# A helical minibinder against an MmcQ/YjbR family protein

The starting design, a 71-residue minibinder, laid two of its helices against the target, an MmcQ/YjbR family DNA-binding protein from Myxococcota. Every structure and binding effect described here was computed, and none was measured.

Target sequence: MRPVSTRDAAAVARLRTLCLALPEANERVSHGEPTWFAGKGRVFAMLDNHHHGSEHLSVWLPMPPDLQDTLVAADSTRFFRPPYVGSAGWIGVVLDRRPDWELIGKLLREAFVHVAGARLRAKLDRPSPT

Starting design: MEDEEDEEIVQRFEALIRKARGNPRLQRLLLLVAEKIFARRALSSGNRVVEDSPAVRRIRAALERERRRRR

Predicted complex (target, then binder):
Amino acid sequence: MRPVSTRDAAAVARLRTLCLALPEANERVSHGEPTWFAGKGRVFAMLDNHHHGSEHLSVWLPMPPDLQDTLVAADSTRFFRPPYVGSAGWIGVVLDRRPDWELIGKLLREAFVHVAGARLRAKLDRPSPT
Amino acid sequence: MEDEEDEEIVQRFEALIRKARGNPRLQRLLLLVAEKIFARRALSSGNRVVEDSPAVRRIRAALERERRRRR
Repeated sequence: MRPVSTRDAAAVARLRTLCLALPEANERVSHGEPTWFAGKGRVFAMLDNHHHGSEHLSVWLPMPPDLQDTLVAADSTRFFRPPYVGSAGWIGVVLDRRPDWELIGKLLREAFVHVAGARLRAKLDRPSPT
Repeated sequence: MEDEEDEEIVQRFEALIRKARGNPRLQRLLLLVAEKIFARRALSSGNRVVEDSPAVRRIRAALERERRRRR
């Protein structure tokens, strides 16, 4: 992995914390980058540390249909269509230009819900049982 | 004018809220995203940021309309 600036390292650490707070989320390296999985299931977040010609640190998130087009249209400085998976509706979210971590946390939660099975989604929706 | 770009973006959010019928978590996320986007767009224009811009009010109204359709 190439060296990162202090700012980029802090962003990666913050992203990791948010991802691992989700139910049974776990981290593995995939294609040379940290990648987060919903339990034994699918990827819900993939770091991109300038590996694909980008000048930016970013995270790639799978999304429900049509969300990609709206987010990119509304704010192309923060949202983009990532290579390879962009045609499947994933969004790229820039992390090294004053990231909005409240929004990123909510987007991570939605990406998790999008790929998680019913058991894991239920853990996210349920506070405490009575 | 910039209002035309905002109008297209508002219409896109309204359509997403309709498609997310039955998914209240996604609908609430869409409203939060719109609130943050339109606040940022106001700052970029040099305008005062308001909590409840006309664009956001329209998007919230679309959410409330979808909540009523099931009843």

Binder helix 1 followed the target helix spanning Asp66 to Ala74, touching it through Ile9, Arg12, Phe13, Leu16 and Lys19. Binder helix 2 set Leu26, Leu29, Leu32 and Val33 against a second target helix, around Leu103, Lys106 and Glu110. Farther along, binder Lys36 formed salt bridges with target Asp100 and Glu102, and binder Arg40 with target Asp75.

Below, residues belong to the binder unless marked as the target's. Each mutant was built on and compared with the baseline, the best design so far.

## The face of helix 2

The first mutant had leucine in place of Ile9, lysine in place of Leu26, and phenylalanine in place of both Leu29 and Leu32. Predicted binding was improved, and all four replacements entered the baseline. Leu29 had touched target Lys106 and Glu110; Phe29 also reached target Leu67 and Leu107. Phe32 added target Glu102 and Leu103 to the existing contact with target Lys106. Since Leu9 and Lys26 touched less than their predecessors, the rings are the likelier source of the gain, probably by covering leucines and the hydrocarbon stems of charged side chains.

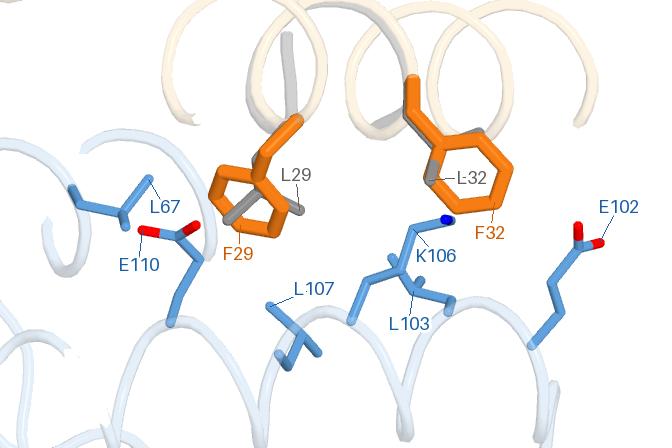
Phenylalanine in place of Leu29 and Leu32 near target Leu67, Leu103, Lys106 and Leu107, with old side chains gray, new ones orange and target residues blue. Each close-up shows one of several predicted models, with close polar atoms joined by dashes; the text goes by what most predictions agree on, which may be fewer bonds.

The next carried phenylalanine in place of Leu9, threonine in place of Arg25, valine in place of Ile37 and isoleucine in place of Arg41. Predicted binding was greatly reduced, and no reliable complex emerged. Arg25 had paired with target Asp125, and Arg41 had hydrogen-bonded to the backbone of target Ala74. Threonine cannot form a salt bridge, nor isoleucine a side-chain hydrogen bond, though either explanation is an inference.

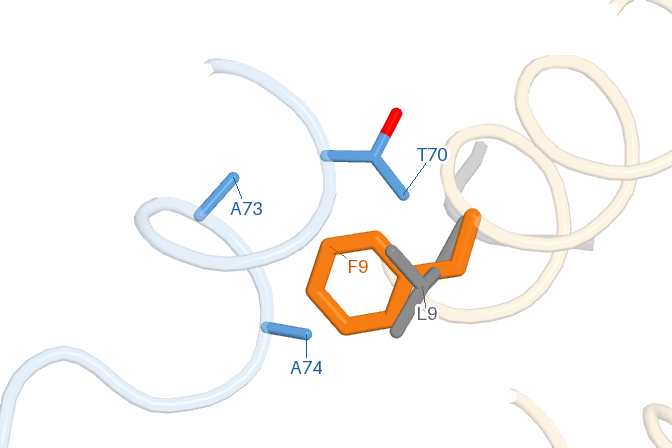
Phenylalanine in place of Leu9, with target Thr70, Ala73 and Ala74.

With serine in place of Asp3, valine in place of Ile37, histidine in place of Arg40 and glutamine in place of Arg71, predicted binding was improved. This became the baseline. Arg40 had paired with target Asp75 but also brought its positive charge close to target Arg78. His40 hydrogen-bonded to the same aspartate and still leaned on that arginine, plausibly with less repulsion. Val37 kept the contact with target Ala74, while positions 3 and 71 lay off the interface.

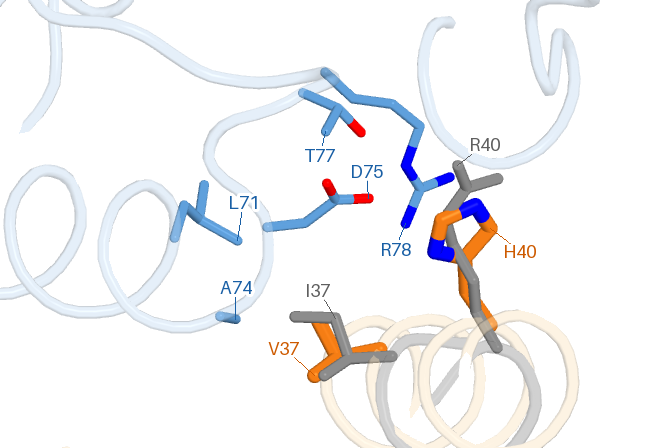
Histidine in place of Arg40 and valine in place of Ile37, with target Ala74, Asp75 and Arg78.

Alanine in place of Arg12, arginine in place of Lys26, isoleucine in place of Phe29 and threonine in place of Val33 left predicted binding sharply reduced. Arg26 gained a salt bridge with target Glu110, and Ala12 and Thr33 both touched the target. Ile29, however, only grazed the surface and no longer reached target Leu67 or Leu107, while Phe32 lost target Leu103. The new charge pair apparently could not make up for the lost nonpolar contact.

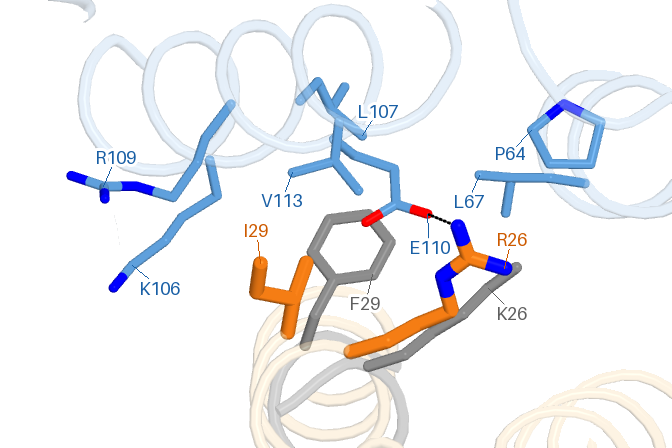
Isoleucine in place of Phe29 and arginine in place of Lys26, with target Leu67, Leu107 and Glu110.

## The target's alanines and nearby acids

Another mutant combined arginine in place of Leu9, phenylalanine in place of Lys19, isoleucine in place of Phe32 and serine in place of His40. Predicted binding was much reduced, with no dependable docking. Leu9 had by now settled against target Ala73 and Ala74, a nonpolar patch that may suit a charged residue poorly. Phenylalanine also could not reproduce the salt bridge from Lys19 to target Asp66.

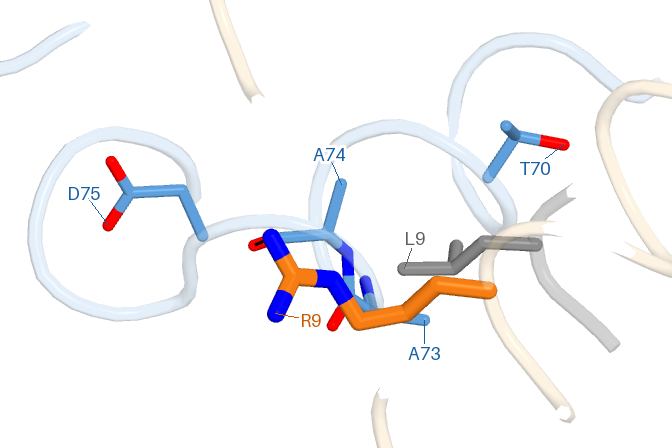
Arginine in place of Leu9, with target Thr70, Ala73, Ala74 and Asp75.

Predicted binding with leucine in place of Gln27, phenylalanine in place of Val37, arginine in place of His40 and lysine in place of Arg41 was reduced. Phe37 reached beyond target Ala74 to target Asp75 and Phe79, and Arg40 restored the salt bridge to that aspartate. Leu27 stayed off the interface. Lys41 lost the hydrogen bond to the target backbone, which may have outweighed these additions.

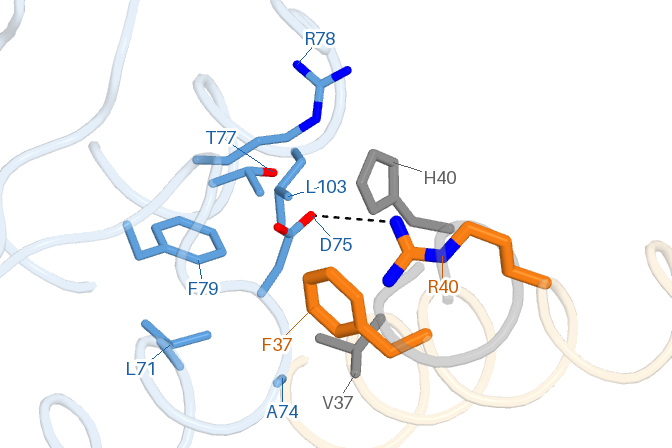
Phenylalanine in place of Val37 and arginine in place of His40, with target Ala74, Asp75, Arg78 and Phe79.

Next came lysine in place of Leu9, histidine in place of Phe32, isoleucine in place of Val33 and glutamate in place of Lys36. Predicted binding was severely reduced, and the binder could not be placed with confidence. Lys36 had paired with target Asp100 and Glu102, so a glutamate there would be expected to turn attraction into repulsion. Positions 9 and 32 also became more polar.

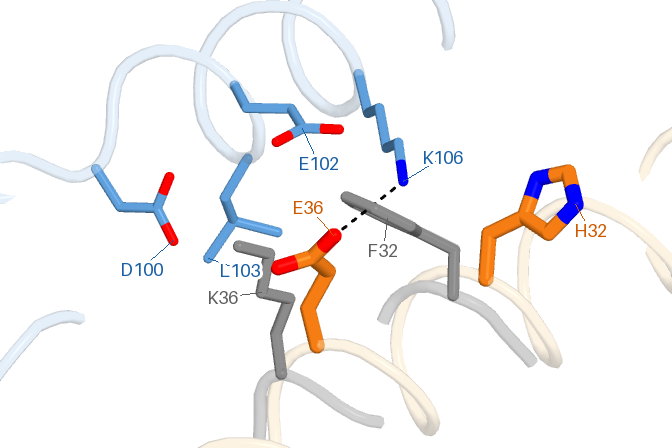
Glutamate in place of Lys36 and histidine in place of Phe32, with target Asp100, Glu102, Leu103 and Lys106.

## On and off the contact surface

Leucine in place of Ile17, glutamate in place of Arg28, alanine in place of Ser45 and valine in place of Ile59 left predicted binding essentially unchanged. None of these positions made lasting contact with the target before or after. Leu16 picked up target Leu67, but the baseline stayed as it was.

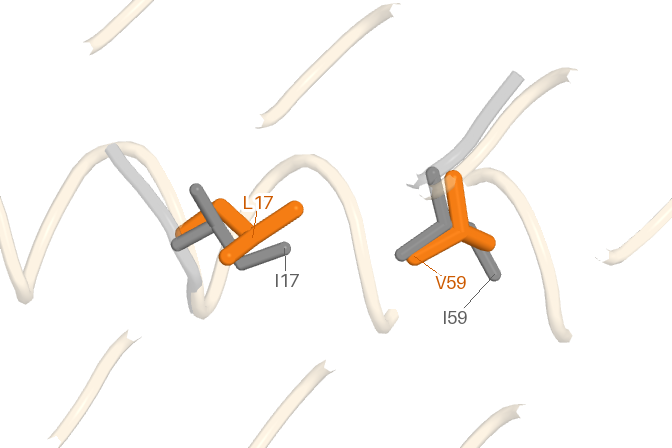
Leucine in place of Ile17 and valine in place of Ile59, with no target residue near enough to draw.

For isoleucine in place of Leu16, methionine in place of both Arg25 and Phe29, and proline in place of Val37, predicted binding was greatly reduced. No trustworthy complex was obtained. Proline lacks the backbone hydrogen that a helix needs and may have distorted helix 2 where it met target Ala74. The ring covering target Leu67 and Leu107 was gone as well.

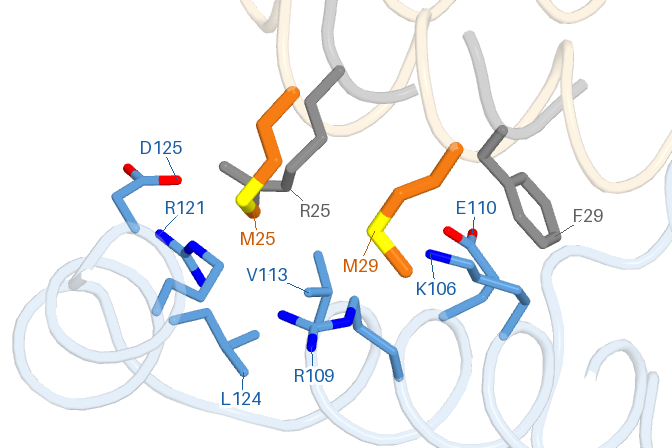
Methionine in place of Phe29 and Arg25, with target Lys106, Arg109, Glu110 and Asp125.

A further mutant had methionine in place of Glu2, alanine in place of both Glu35 and Ser44, and valine in place of Ile59. Predicted binding was improved, and all four were carried forward. None touched the target steadily, so direct contacts do not explain the gain. His40 did exchange its hydrogen bond to target Asp75 for bonds to target Arg78 and Asp100. Alanine favors helices, and removing two glutamates might ease the approach to an acidic surface, but neither effect was isolated.

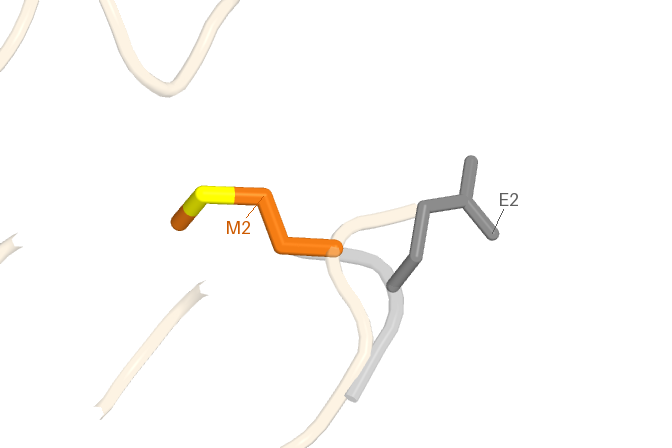
Methionine in place of Glu2, with no target residue near enough to draw.

## Around the target's leucines

With lysine in place of Arg12, leucine in place of Phe29, isoleucine in place of Leu30 and tyrosine in place of Arg41, predicted binding was strongly reduced. Lys12 gained a salt bridge with target Asp69. Against that, positions 29 and 30 both lost touch with target Leu67, and Tyr41 gave up the backbone hydrogen bond. Lys36 and His40 also shed contacts, suggesting that helix 2 sat less snugly.

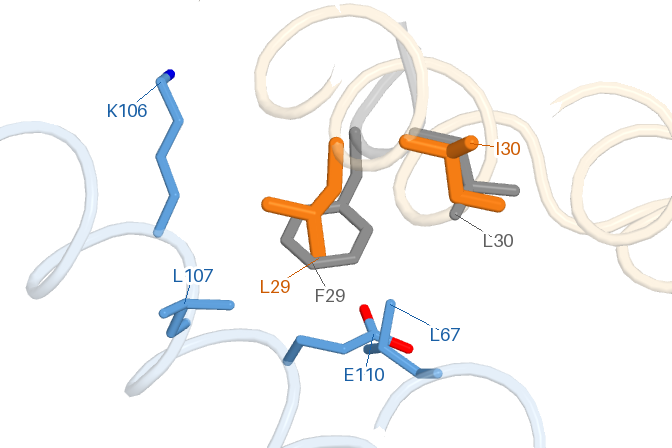
Leucine in place of Phe29 and isoleucine in place of Leu30, with target Leu67, Lys106, Leu107 and Glu110.

Methionine in place of Arg12, tryptophan in place of Arg25, serine in place of Val33 and leucine in place of Lys36 gave far lower predicted binding. The binder's position became uncertain. In this baseline, Arg25 paired with target Glu110 and rested on target Val113, while Lys36 bridged target Asp100 and Glu102. Uncharged replacements presumably left those acids without partners.

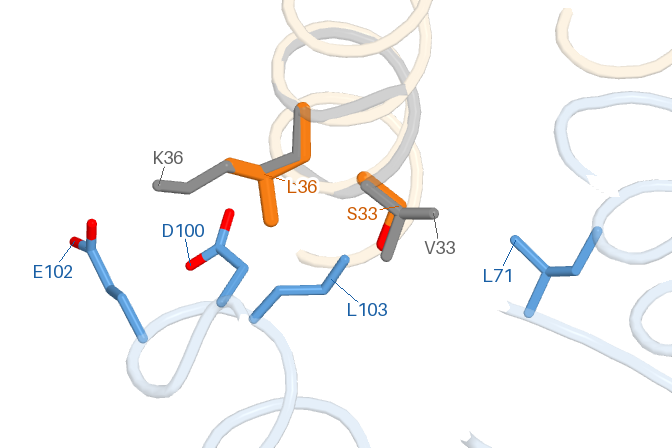
Leucine in place of Lys36 and serine in place of Val33, overlaid on the baseline's position beside target Leu71, Asp100, Glu102 and Leu103.

The following mutant bore asparagine in place of Leu9, tryptophan in place of Phe13, tyrosine in place of Phe29 and leucine in place of Phe32. Predicted binding was greatly reduced. Trp13 extended from target Thr70 to target Leu67 and Leu71, but Asn9 lost target Ala73, Tyr29 merely brushed target Glu110, and Leu32 kept only target Lys106. Tyrosine's hydroxyl may be hard to bury among leucines, or the larger Trp13 may have displaced helix 2.

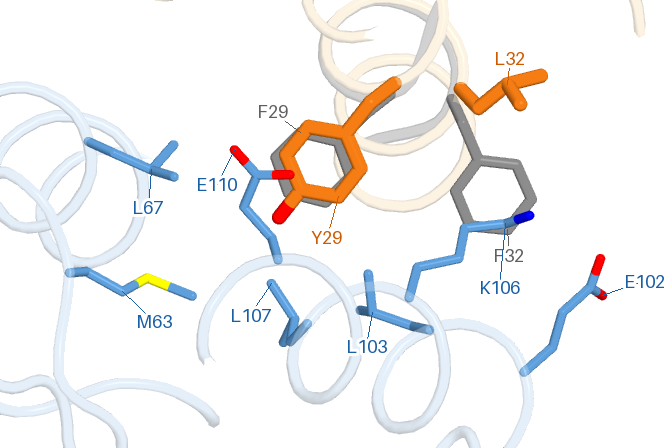
Tyrosine in place of Phe29 and leucine in place of Phe32, with target Leu67, Leu103, Lys106, Leu107 and Glu110.

Predicted binding for tyrosine in place of Leu16, phenylalanine in place of Arg25, and arginine in place of both Lys26 and Lys36 was much reduced. Tyr16 lost target Thr70, and Phe25 left the interface, although Arg26 took over the salt bridge to target Glu110. Arg36 paired with target Asp100 but not target Glu102, so keeping the charge did not preserve the contacts.

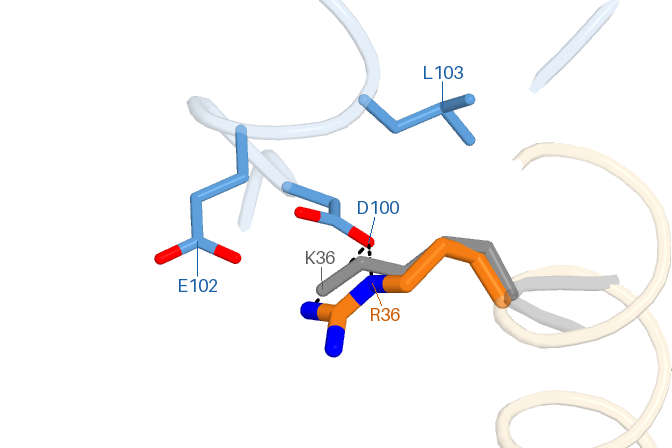
Arginine in place of Lys36, with target Asp100, Glu102 and Leu103.

## Beside target Arg78 and Asp100

Tyrosine in place of both Leu9 and Phe29, phenylalanine in place of Val33 and tryptophan in place of His40 left predicted binding severely reduced. No convincing arrangement was found. Every replacement added bulk, so crowding is a reasonable inference, and tryptophan was unlikely to reproduce the hydrogen bonds from His40 to target Arg78 and Asp100.

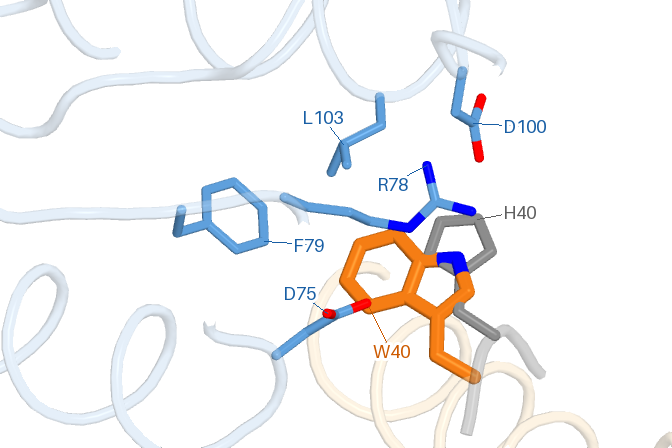
Tryptophan in place of His40, with target Asp75, Arg78 and Asp100.

Another combination was tyrosine in place of both Phe13 and Arg25, asparagine in place of Lys36 and glutamate in place of His40. Predicted binding was sharply reduced, again without a reliable complex. Two positive charges that had paired with target acids were removed. Glu40 might attract target Arg78, but it would also lie near target Asp75 and Asp100.

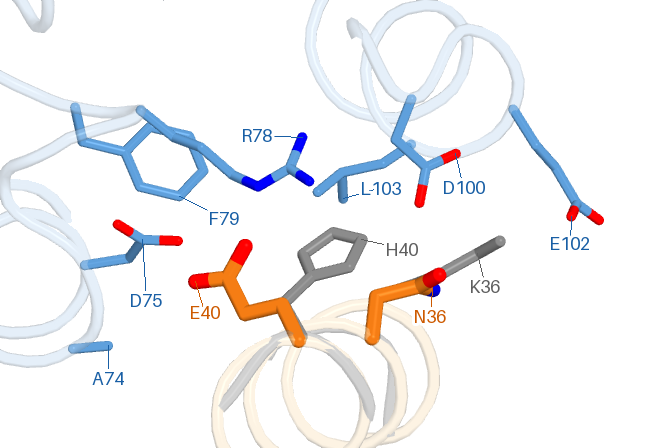
Glutamate in place of His40 and asparagine in place of Lys36, overlaid on the baseline's position beside target Asp75, Arg78, Asp100 and Glu102.

With valine in place of Leu9, tryptophan in place of Phe29, arginine in place of His40 and lysine in place of Arg41, predicted binding was reduced. Trp29 kept phenylalanine's contacts and added a hydrogen bond to the backbone of target Lys106. However, Val9 lost target Ala73, and Lys41 lost its backbone hydrogen bond. Arg40 regained target Asp75 but again approached the like-charged target Arg78. The decline therefore need not have come from tryptophan.

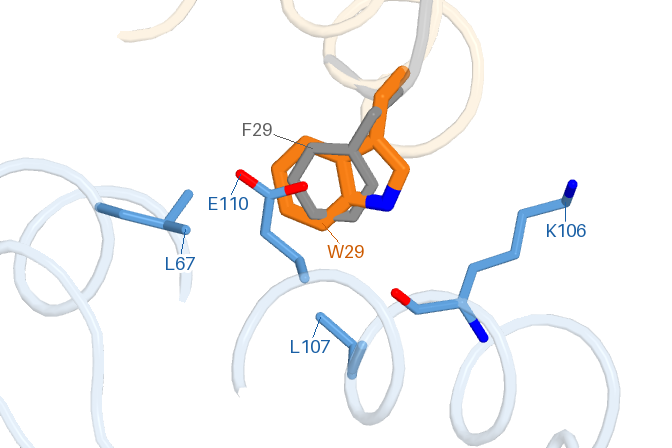
Tryptophan in place of Phe29, with target Leu67, Lys106, Leu107 and Glu110.

Histidine in place of both Leu16 and Arg25, arginine in place of Lys36 and tyrosine in place of Arg41 gave greatly reduced predicted binding. His16 hydrogen-bonded to target Thr70, and Arg36 kept both salt bridges. Yet His25 and Tyr41 made no lasting contact, and His40 lost its hydrogen bonds to target Arg78 and Asp100. Helix 2 appeared to have loosened at both ends.

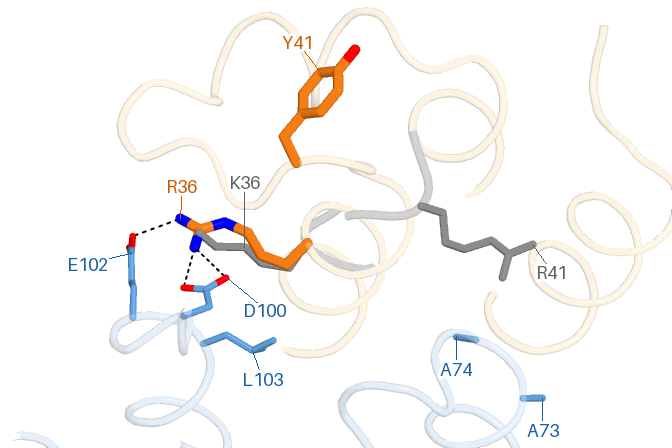
Arginine in place of Lys36 and tyrosine in place of Arg41, with target Ala74, Asp100 and Glu102.

## What the target wants

The best design was the baseline that added Met2, Ala35, Ala44 and Val59 to the earlier Leu9, Lys26, Phe29, Phe32, Ser3, Val37, His40 and Gln71. Its predicted binding was greatly improved over the start, and its interface was modelled with confidence.

Final design: MMSEEDEELVQRFEALIRKARGNPRKQRFLLFVAAKVFAHRALASGNRVVEDSPAVRRVRAALERERRRRQ

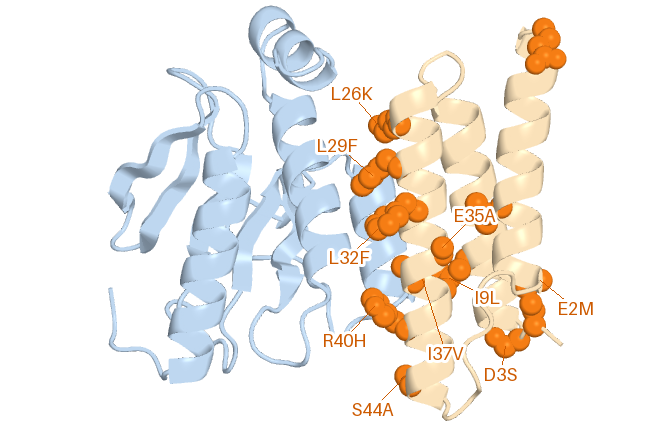
The whole final complex, with the target pale blue, the binder pale orange and side chains that differ from the start as orange spheres.

Because replacements came in groups, the preferences at single positions remain inferences. The predictions favor a nonpolar center, with phenylalanines at 29 and 32 covering target Leu67, Leu103, Leu107 and the stem of target Lys106. They favor modest aliphatic side chains, Leu9 and Val37, against the target's alanines, with Arg12, Phe13 and Leu16 along target Thr70.

Around that center, they favor positive charges facing target acids: Lys19 for Asp66, Arg25 for Glu110, and Lys36 for Asp100 and Glu102. A compact hydrogen-bonding histidine appears to suit position 40, between target Arg78 and Asp100, and arginine at 41 reaches the target backbone.

The predictions argue against smaller side chains or tyrosine at 29, smaller ones at 32, charged or aromatic residues at 9, acids at 36 or 40, proline within helix 2, and the loss of Arg25 or Arg41. A new salt bridge or hydrogen bond did not rescue predicted binding in mutants that gave up these features.